The starting design was a nanobody with no settled position on its target, a DUF1905 domain-containing protein from Rhizobium. The model could not place it with confidence.

Target sequence: MEFEAEIWKYEGPGGWHFVTVPGDIGFQIKAENGFDGPGWGMIKVRATVQGASVETSIFPDKTSGSYLLPLKASLRKAARLAAGDTIRVRLNIIA

Starting nanobody: DVQLVESGGGLVQPGGSLRLSCAASESIAGFLLLAWYRQGPGEQRELVAVIFVIGATFYADSVKGRFTISRDNAKNMVYLLMSNLRPEDTAVYYCNRDTDGPWGQGTQVTVSS

Backbone model:
């Protein structure tokens, strides 16, 4: 599944960067992977941005009602990503 | 490979408290999540609590309000504070960054009158 999102930087420790999965995509993910299951919403994914891929997990975000996708430093370097950029993301569920 | 070592288990009476510790061989600030699991006698391993890198926490319904997961990035430690313990909390407790292992030896918690 594919979507566009803006990269934002988490102000806490670790210097993490995220995108928020759009609500319609997040709802589709819940519907396909168990809407109220025991999984807490944590889902293993392969994320592809500009031809660079990384395996990671998306996790629930109660502020948006959807999921957060972390952008590891290796992916950000490979695809030259920075906070404030709008990017197209392809997610593949691997769990 | 990162190593996660559990400790702090023991024998406790119902209503008692224990704090479990999980020591990491690497910085935990780089982990998306850390979780405590438990496995009771003859049961499958189940997720008990999770803490995300951004600090959000989630708990199994059976422990909500009684258990607290926390992390100390400076010490590379994750904790599970267990209070108001019940016999059904008896299990080997594991911490992990992945649902598929590898698993450590765990730490035994026994709640018995």
């Amino acid at each position: 599944m594919e979507f566009e999102a803006e990269i934002w930087k988490y102000e806490g420790p670790g210097g993490w960067h995220f995108v928020t999965v759009p609500g319609d995509i997040g709802f589709q993910i819940k519907a396909e992977n168990g809407f109220d299951g025991p999984g807490w919403g944590m889902i293993k994914v392969r994320a592809t941005v500009q031809g660079a891929s990384v395996e990671t997990s998306i996790f629930p975000d109660k502020t948006s009602g959807s999921y957060l996708l972390p952008l590891k430093a290796s992916l950000r370097k490979a695809a030259r990503l920075a906070a404030g950029d709008t990017i197209r993301v392809r997610l593949n569920i691997i769990a | 490979d990162v190593q996660l070592v559990e400790s702090g288990g023991g024998l406790v009476q119902p209503g008692g408290s224990l704090r479990l510790s999980c020591a990491a061989s690497e910085s935990i600030a780089g982990f998306l999540l850390l979780a405590w699991y438990r496995q009771g006698p003859g049961e499958q391993r189940e997720l008990v609590a999770v803490i995300f890198v951004i600090g959000a926490t989630f708990y199994a319904d059976s422990v909500k309000g009684r258990f607290t997961i926390s992390r100390d990035n400076a010490k590379n430690m994750v904790y599970l504070l267990m209070s108001n313990l019940r016999p059904e909390d008896t299990a080997v407790y594991y911490c992990n960054r992945d649902t598929d292992g590898p698993w450590g030896q765990g730490t035994q918690v026994t709640v018995s009158s």

All structures and outcomes here came from a structural model, so they are plausible predictions that no experiment has checked. Residues are numbered sequentially along each chain, not by an antibody scheme. Every substitution was in the nanobody, and each mutant was compared with its parent, the best design up to that point.

The first mutant combined F52S and F58S in CDR2, and predicted affinity stayed about the same. Neither version had a reliable pose, so trading two aromatic rings for small hydroxyl groups revealed little. The starting design remained the parent.

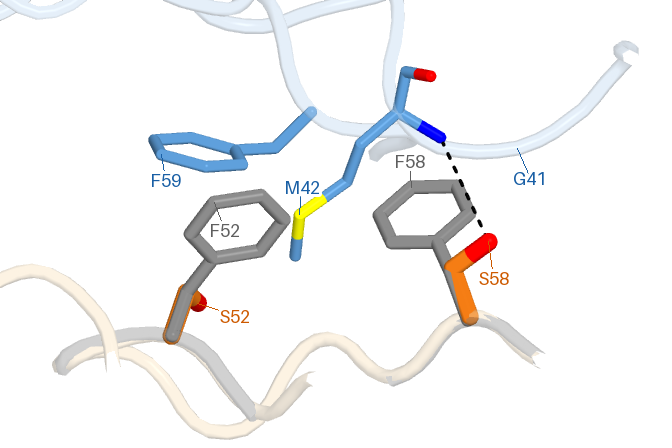
F52S and F58S near target G41, M42 and F59, with the old binder laid onto the new pose; old side chains are gray, new ones orange and target residues blue. Throughout, dashed lines are the polar contacts of just the one model drawn; the text counts only contacts that most of the models share.

G30Q with L33Y, both in CDR1, was predicted to strengthen binding. A defined pose appeared, in which Y33 packed against the target's M42 and F59 while Q30 grazed its G14 and W16. A broad tyrosine ring plausibly suited that hydrophobic surface, though the two substitutions were not tested apart. This mutant became the parent.

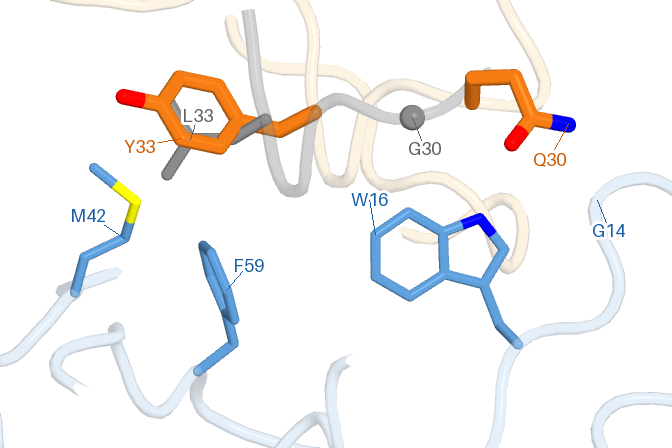
L33Y and G30Q with target G14, W16, M42 and F59.

With I54L and T57I in CDR2, the modelled interaction got weaker. The parent's I54 had rested on the target's Y10 and F18, and its T57 had only brushed target K62. The mutant had no dependable pose and was dropped. Leucine is as greasy as isoleucine but branches farther from the backbone, so shape may have mattered.

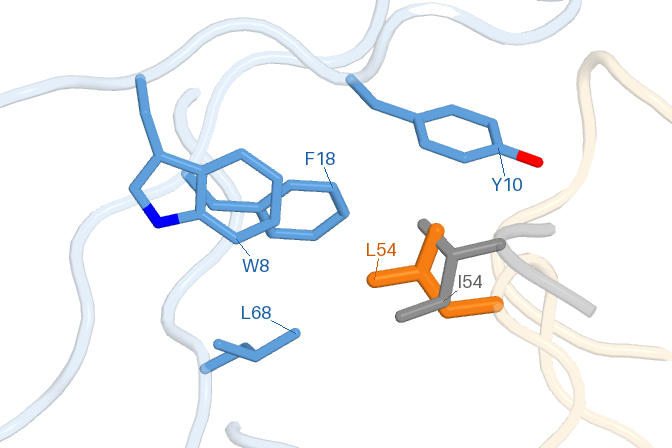
I54L beside target W8, Y10, F18 and L68.

Pairing F31G in CDR1 with I54L gave much lower predicted affinity. The pose again became uncertain, and the parent was kept. Binder F31 had made only glancing contact with target W16, but glycine could have loosened the loop, adding to any cost of disturbing I54 on the target's Y10 and F18.

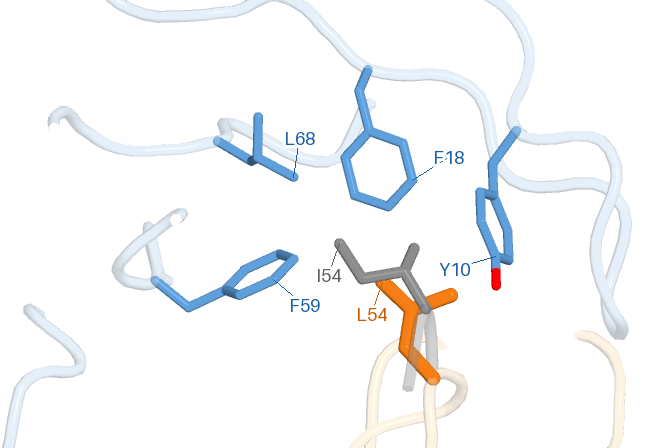
I54L among target Y10, F18, F59 and L68.

A56S, alone in CDR2, made the modelled interaction stronger and was carried forward. The alanine had no consistent contact, whereas the serine just reached the target's F59. So light a touch hardly explains the gain; the hydroxyl may have helped the loop hold its shape.

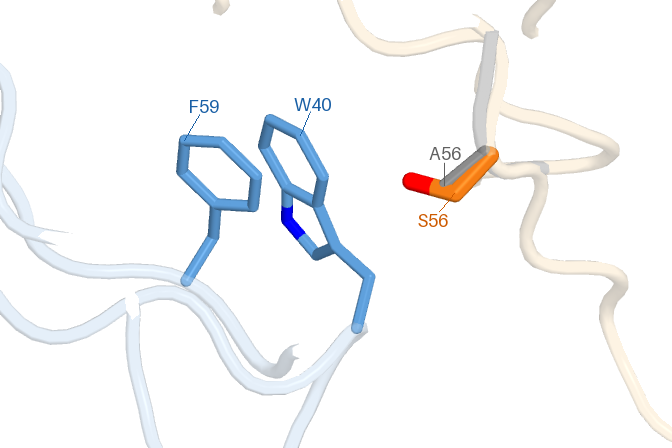
A56S near target W40 and F59.

Predicted affinity was lower for the mutant carrying A29K and F58I, so the parent stayed. Like the alanine, K29 packed on target P13 and made a backbone hydrogen bond to W16, and it also reached G14. At binder position 58, contact shifted from the target's G39 and W40 to W40 and P60. Binder A60 gained contact with W40 while Y33 lost it. Losing the flat ring at 58 was one possible cause.

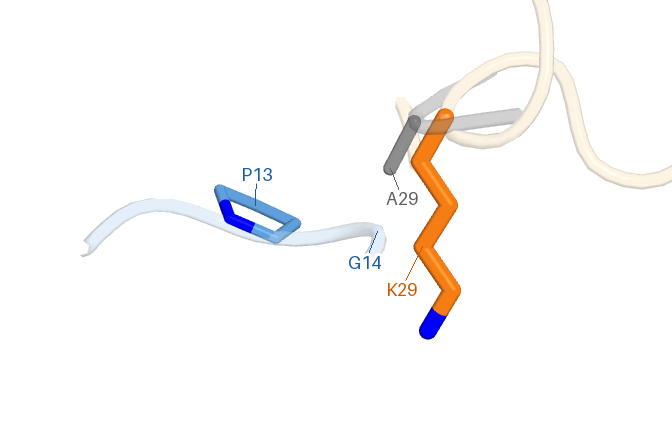
A29K beside target P13 and G14.

A29T, V50E and F52T together were predicted to strengthen binding greatly, and the mutant became the parent. T29 preserved the contacts with target P13 and W16. In CDR2, V50 had leaned on target W40, whereas E50 packed on M42 and hydrogen-bonded to its backbone. The smaller T52 kept the phenylalanine's contact with target F59 but gave up W40.

Neighbours adjusted too. Binder L32 moved from the target's F59 to its M42 and S57, binder S56 settled against F59, and binder Y33 and F58 lost W40 and G39, respectively. A backbone partner for the carboxylate and less bulk at 52 may have let the surfaces fit better, but no single substitution could take the credit.

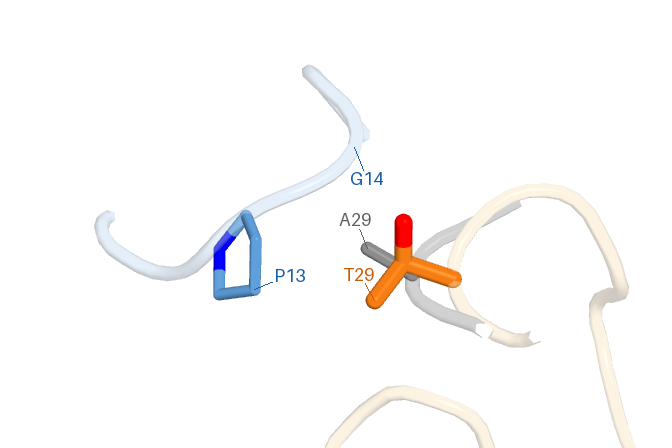
A29T beside target P13 and G14.

The combination of Y33F, T52I and F58L left the modelled interaction far weaker. Binder F58 had spanned the target's W40, G41, F59 and P60, and leucine reached only W40 and P60. F33 added target F59 to its M42 contact, and I52 stayed on F59. Meanwhile, binder E50 stopped packing on M42, and L32 exchanged M42 and S57 for F18 and F59. Nonpolar side chains alone apparently could not preserve the fit, and the mutant was set aside.

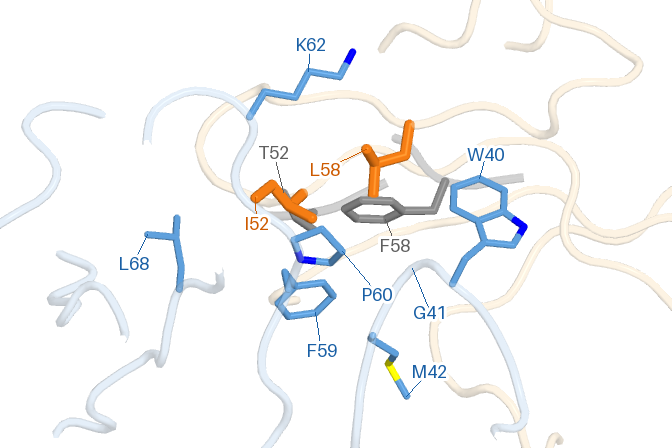
F58L and T52I with target W40, G41, M42, F59 and P60.

D100E in CDR3 made no real difference to predicted affinity. The aspartate had barely met the target's K44, and the longer glutamate found no steady partner despite carrying the same charge. The parent was retained.

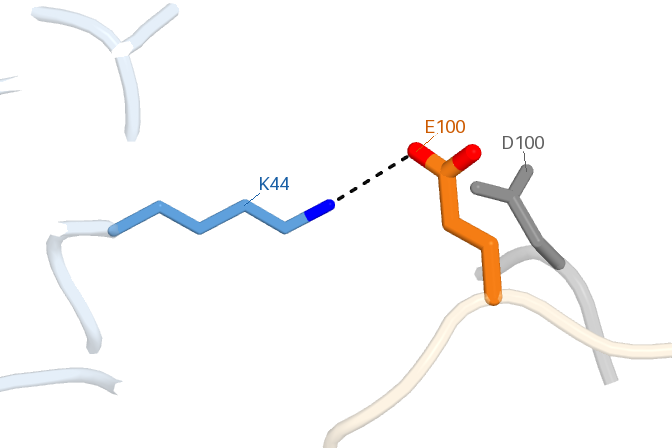
D100E near target K44.

Next door, G101E also left the modelled interaction essentially unchanged. Neither residue made lasting contact with the target, so the added charge probably faced solvent. It was not adopted.

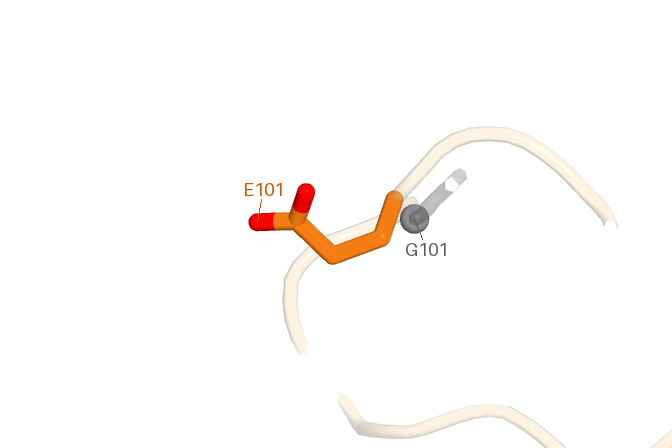
G101E, with no target residue close enough to be drawn.

A mutant with E50V, T52I and F58N was predicted to weaken binding and did not replace the parent. Valine still packed on target M42, but its side chain could not hydrogen-bond to the backbone there. N58 only skimmed target W40, giving up the ring's broad footprint. I52 touched both M42 and F59 of the target, while binder L32 slid from M42 to F59 and S56 lost F59. The missing hydrogen bond and ring were both plausible costs.

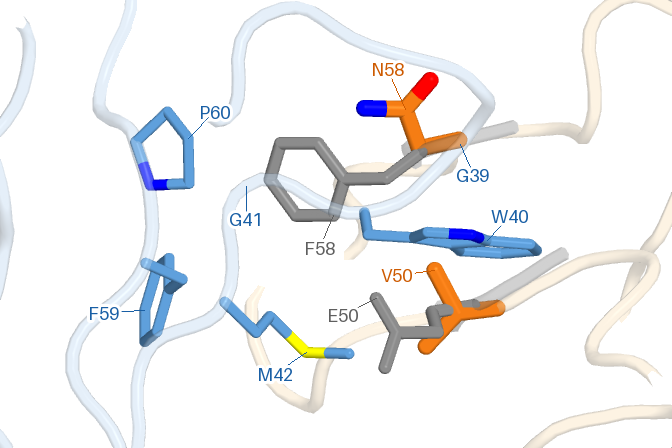
F58N and E50V with target W40, G41, M42, F59 and P60.

T29I plus L32Y in CDR1 brought much lower predicted affinity. In the parent, which was kept, T29 lay against target P13, and L32 nestled among the target's W16, M42, S57 and P70. The mutant could not be placed reliably. A tyrosine may have been too large for that enclosed spot, although I29 could have contributed.

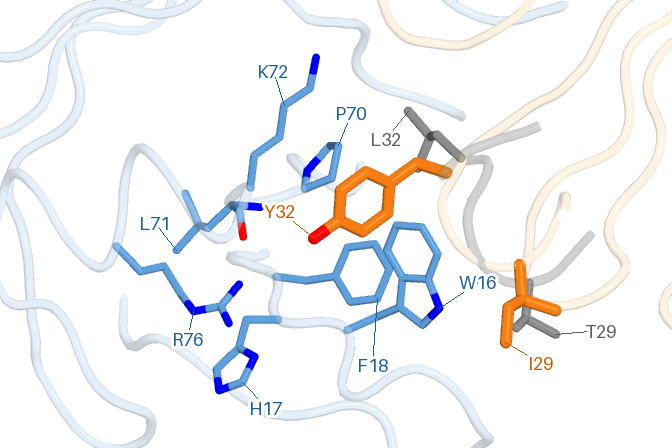
L32Y and T29I with target W16, F18, P70 and K72.

For F31W, predicted affinity held about level. Both rings merely brushed the target's W16, suggesting that extra aromatic surface had little to press against here. The parent kept its phenylalanine.

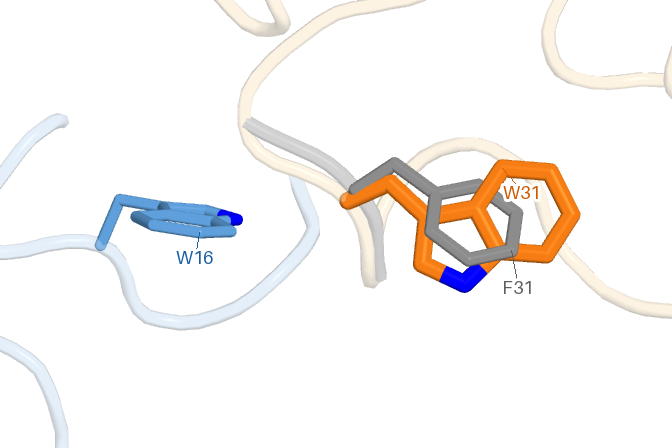
F31W beside target W16.

The modelled interaction got stronger with L34M in CDR1 and T99G in CDR3, and both were carried forward. Binder position 34 had no steady target contact before or after, and G99 lost the threonine's faint touch on target K44. The contacts did not explain the gain, which may have arisen within the nanobody.

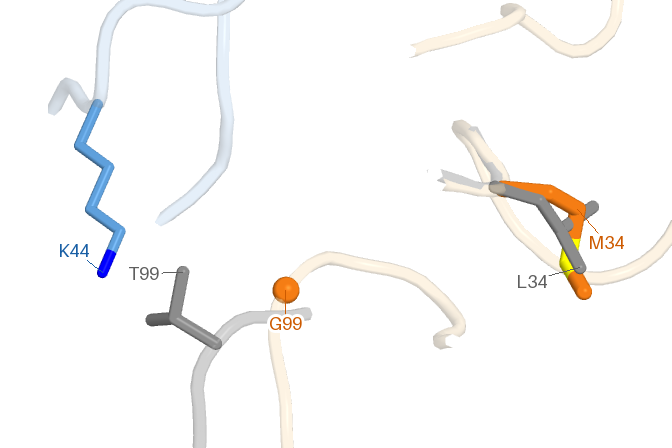
T99G and L34M, with target K44.

I54H on its own was predicted to weaken binding sharply. The isoleucine had sat against three target aromatics, Y10, F18 and F59, and with histidine no convincing pose remained. A flat, polar imidazole was probably a poor substitute for a branched hydrocarbon in that cluster. The parent stood.

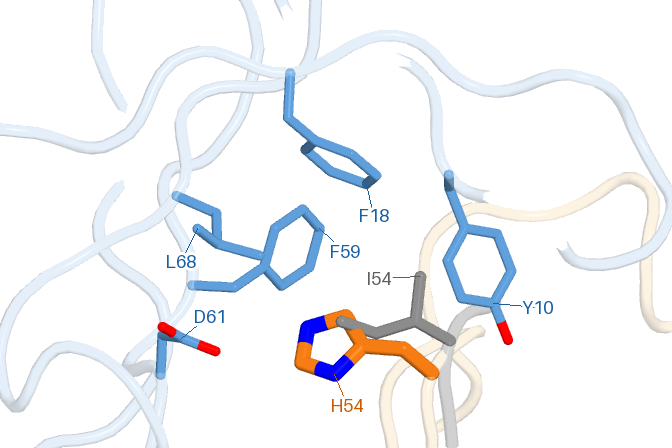
I54H among target Y10, F18, F59 and L68.

Combining I54L with F58M made predicted affinity much lower, and neither was kept. L54 touched the same three target aromatics as isoleucine. M58 retained the target's W40, G41 and P60 and added G39, but lost F59. Binder S56 also lost F59, T52 lost target M42, and L32 picked up F59. Flexible methionine may have supported this patch less well than a rigid ring.

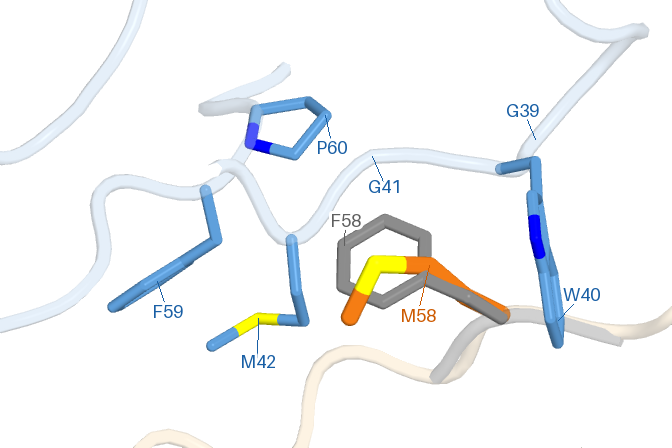
F58M with target G39, W40, G41, F59 and P60.

Under L32Y and T52Y, the modelled interaction got far weaker, so the parent was unchanged. Binder L32 had fitted among target W16, M42, S57 and P70, with T52 against M42 and F59. With two tyrosines the pose was no longer trustworthy, consistent with crowding in the middle of the interface.

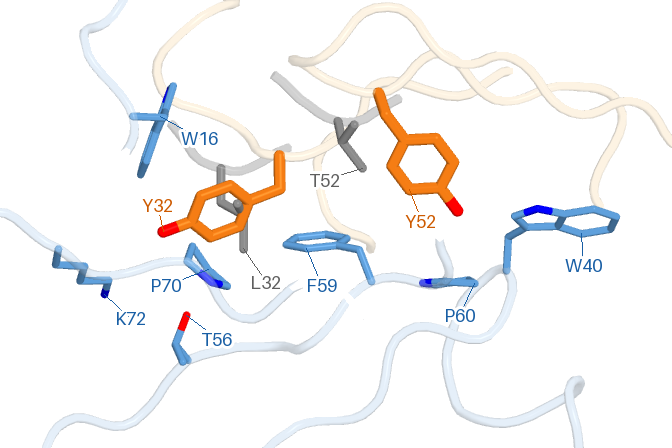
L32Y and T52Y with target W16, W40, F59 and P70.

L32V, I54V and F58M were together predicted to weaken binding substantially. V32 held the target's W16 and P70 but traded M42 and S57 for F59. V54 kept all three aromatic partners, while M58 swapped target F59 for M42 and binder S56 lost F59. Binder D100 gained a salt bridge to target K44, which apparently could not offset the smaller core side chains and missing ring. The parent stayed.

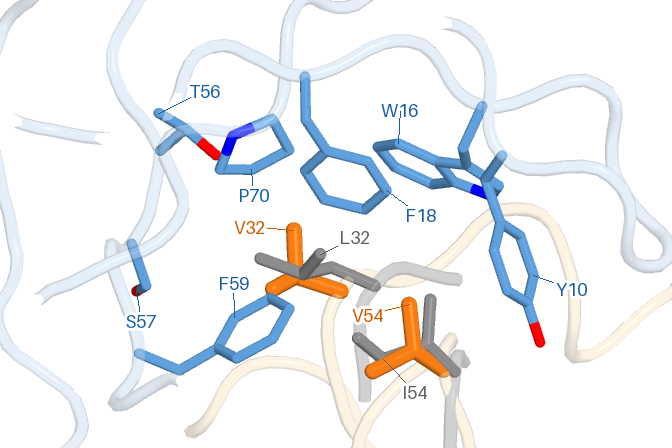
L32V and I54V with target Y10, W16, F18, F59 and P70.

With L32F and Y33E in CDR1 and Y59E in CDR2, predicted affinity was far lower, and the mutant was discarded. It had no secure pose. A ring had again replaced the snug L32, and a charge had replaced the Y33 ring that covered target M42; either could have been disruptive. Binder Y59 had only grazed target W40.

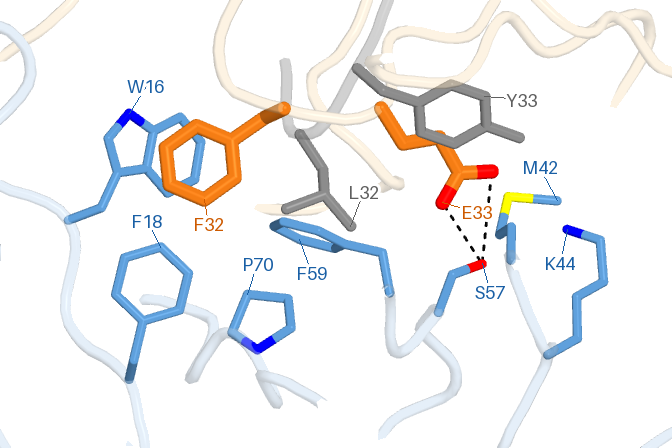
L32F and Y33E with target W16, M42, S57, F59 and P70.

The best design overall was therefore the one that gained L34M and T99G, on top of A29T, G30Q, L33Y, V50E, F52T and A56S. It had a confidently modelled interface and much higher predicted affinity than the start.

Final nanobody: DVQLVESGGGLVQPGGSLRLSCAASESITQFLYMAWYRQGPGEQRELVAEITVIGSTFYADSVKGRFTISRDNAKNMVYLLMSNLRPEDTAVYYCNRDGDGPWGQGTQVTVSS

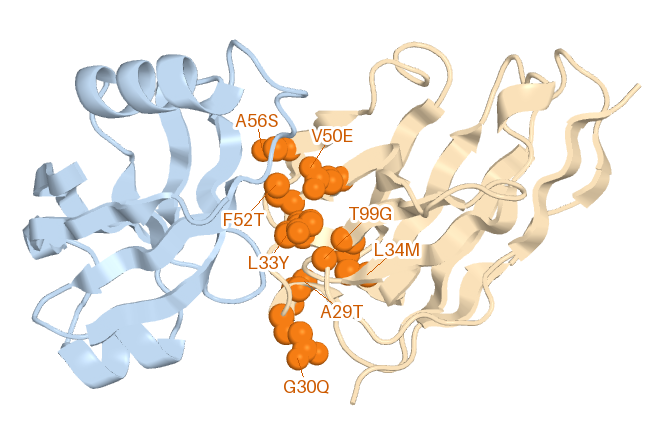
The final complex, with the target pale blue, the binder pale orange and the side chains that differ from the start as orange spheres.

For this target, the predictions favored well-fitted hydrophobic side chains from CDR1 and CDR2, laid across a largely aromatic surface. Three binder positions stood out: leucine at 32 among target W16, M42, S57 and P70; isoleucine at 54 against Y10, F18 and F59; and phenylalanine at 58 across W40, G41, F59 and P60. Once a pose had formed, every mutant altering one of these had lower predicted affinity, though only I54H was tested alone.

Around that core, the predictions favored tyrosine at 33 and glutamate at 50 on target M42, although the glutamate's hydrogen bond was not evident in the final model. They also favored small hydroxyl-bearing residues at 52 and 56 by target F59, and threonine at 29, packing on target P13 with a backbone hydrogen bond to W16. Binder V53 added contact with W16, and framework L47 and A60 flanked target W40. Extra bulk at 31 and acidic substitutions in CDR3 offered no predicted benefit. The changes to avoid were a ring or a smaller side chain at 32, a polar or reshaped residue at 54, and loss of the ring at 58.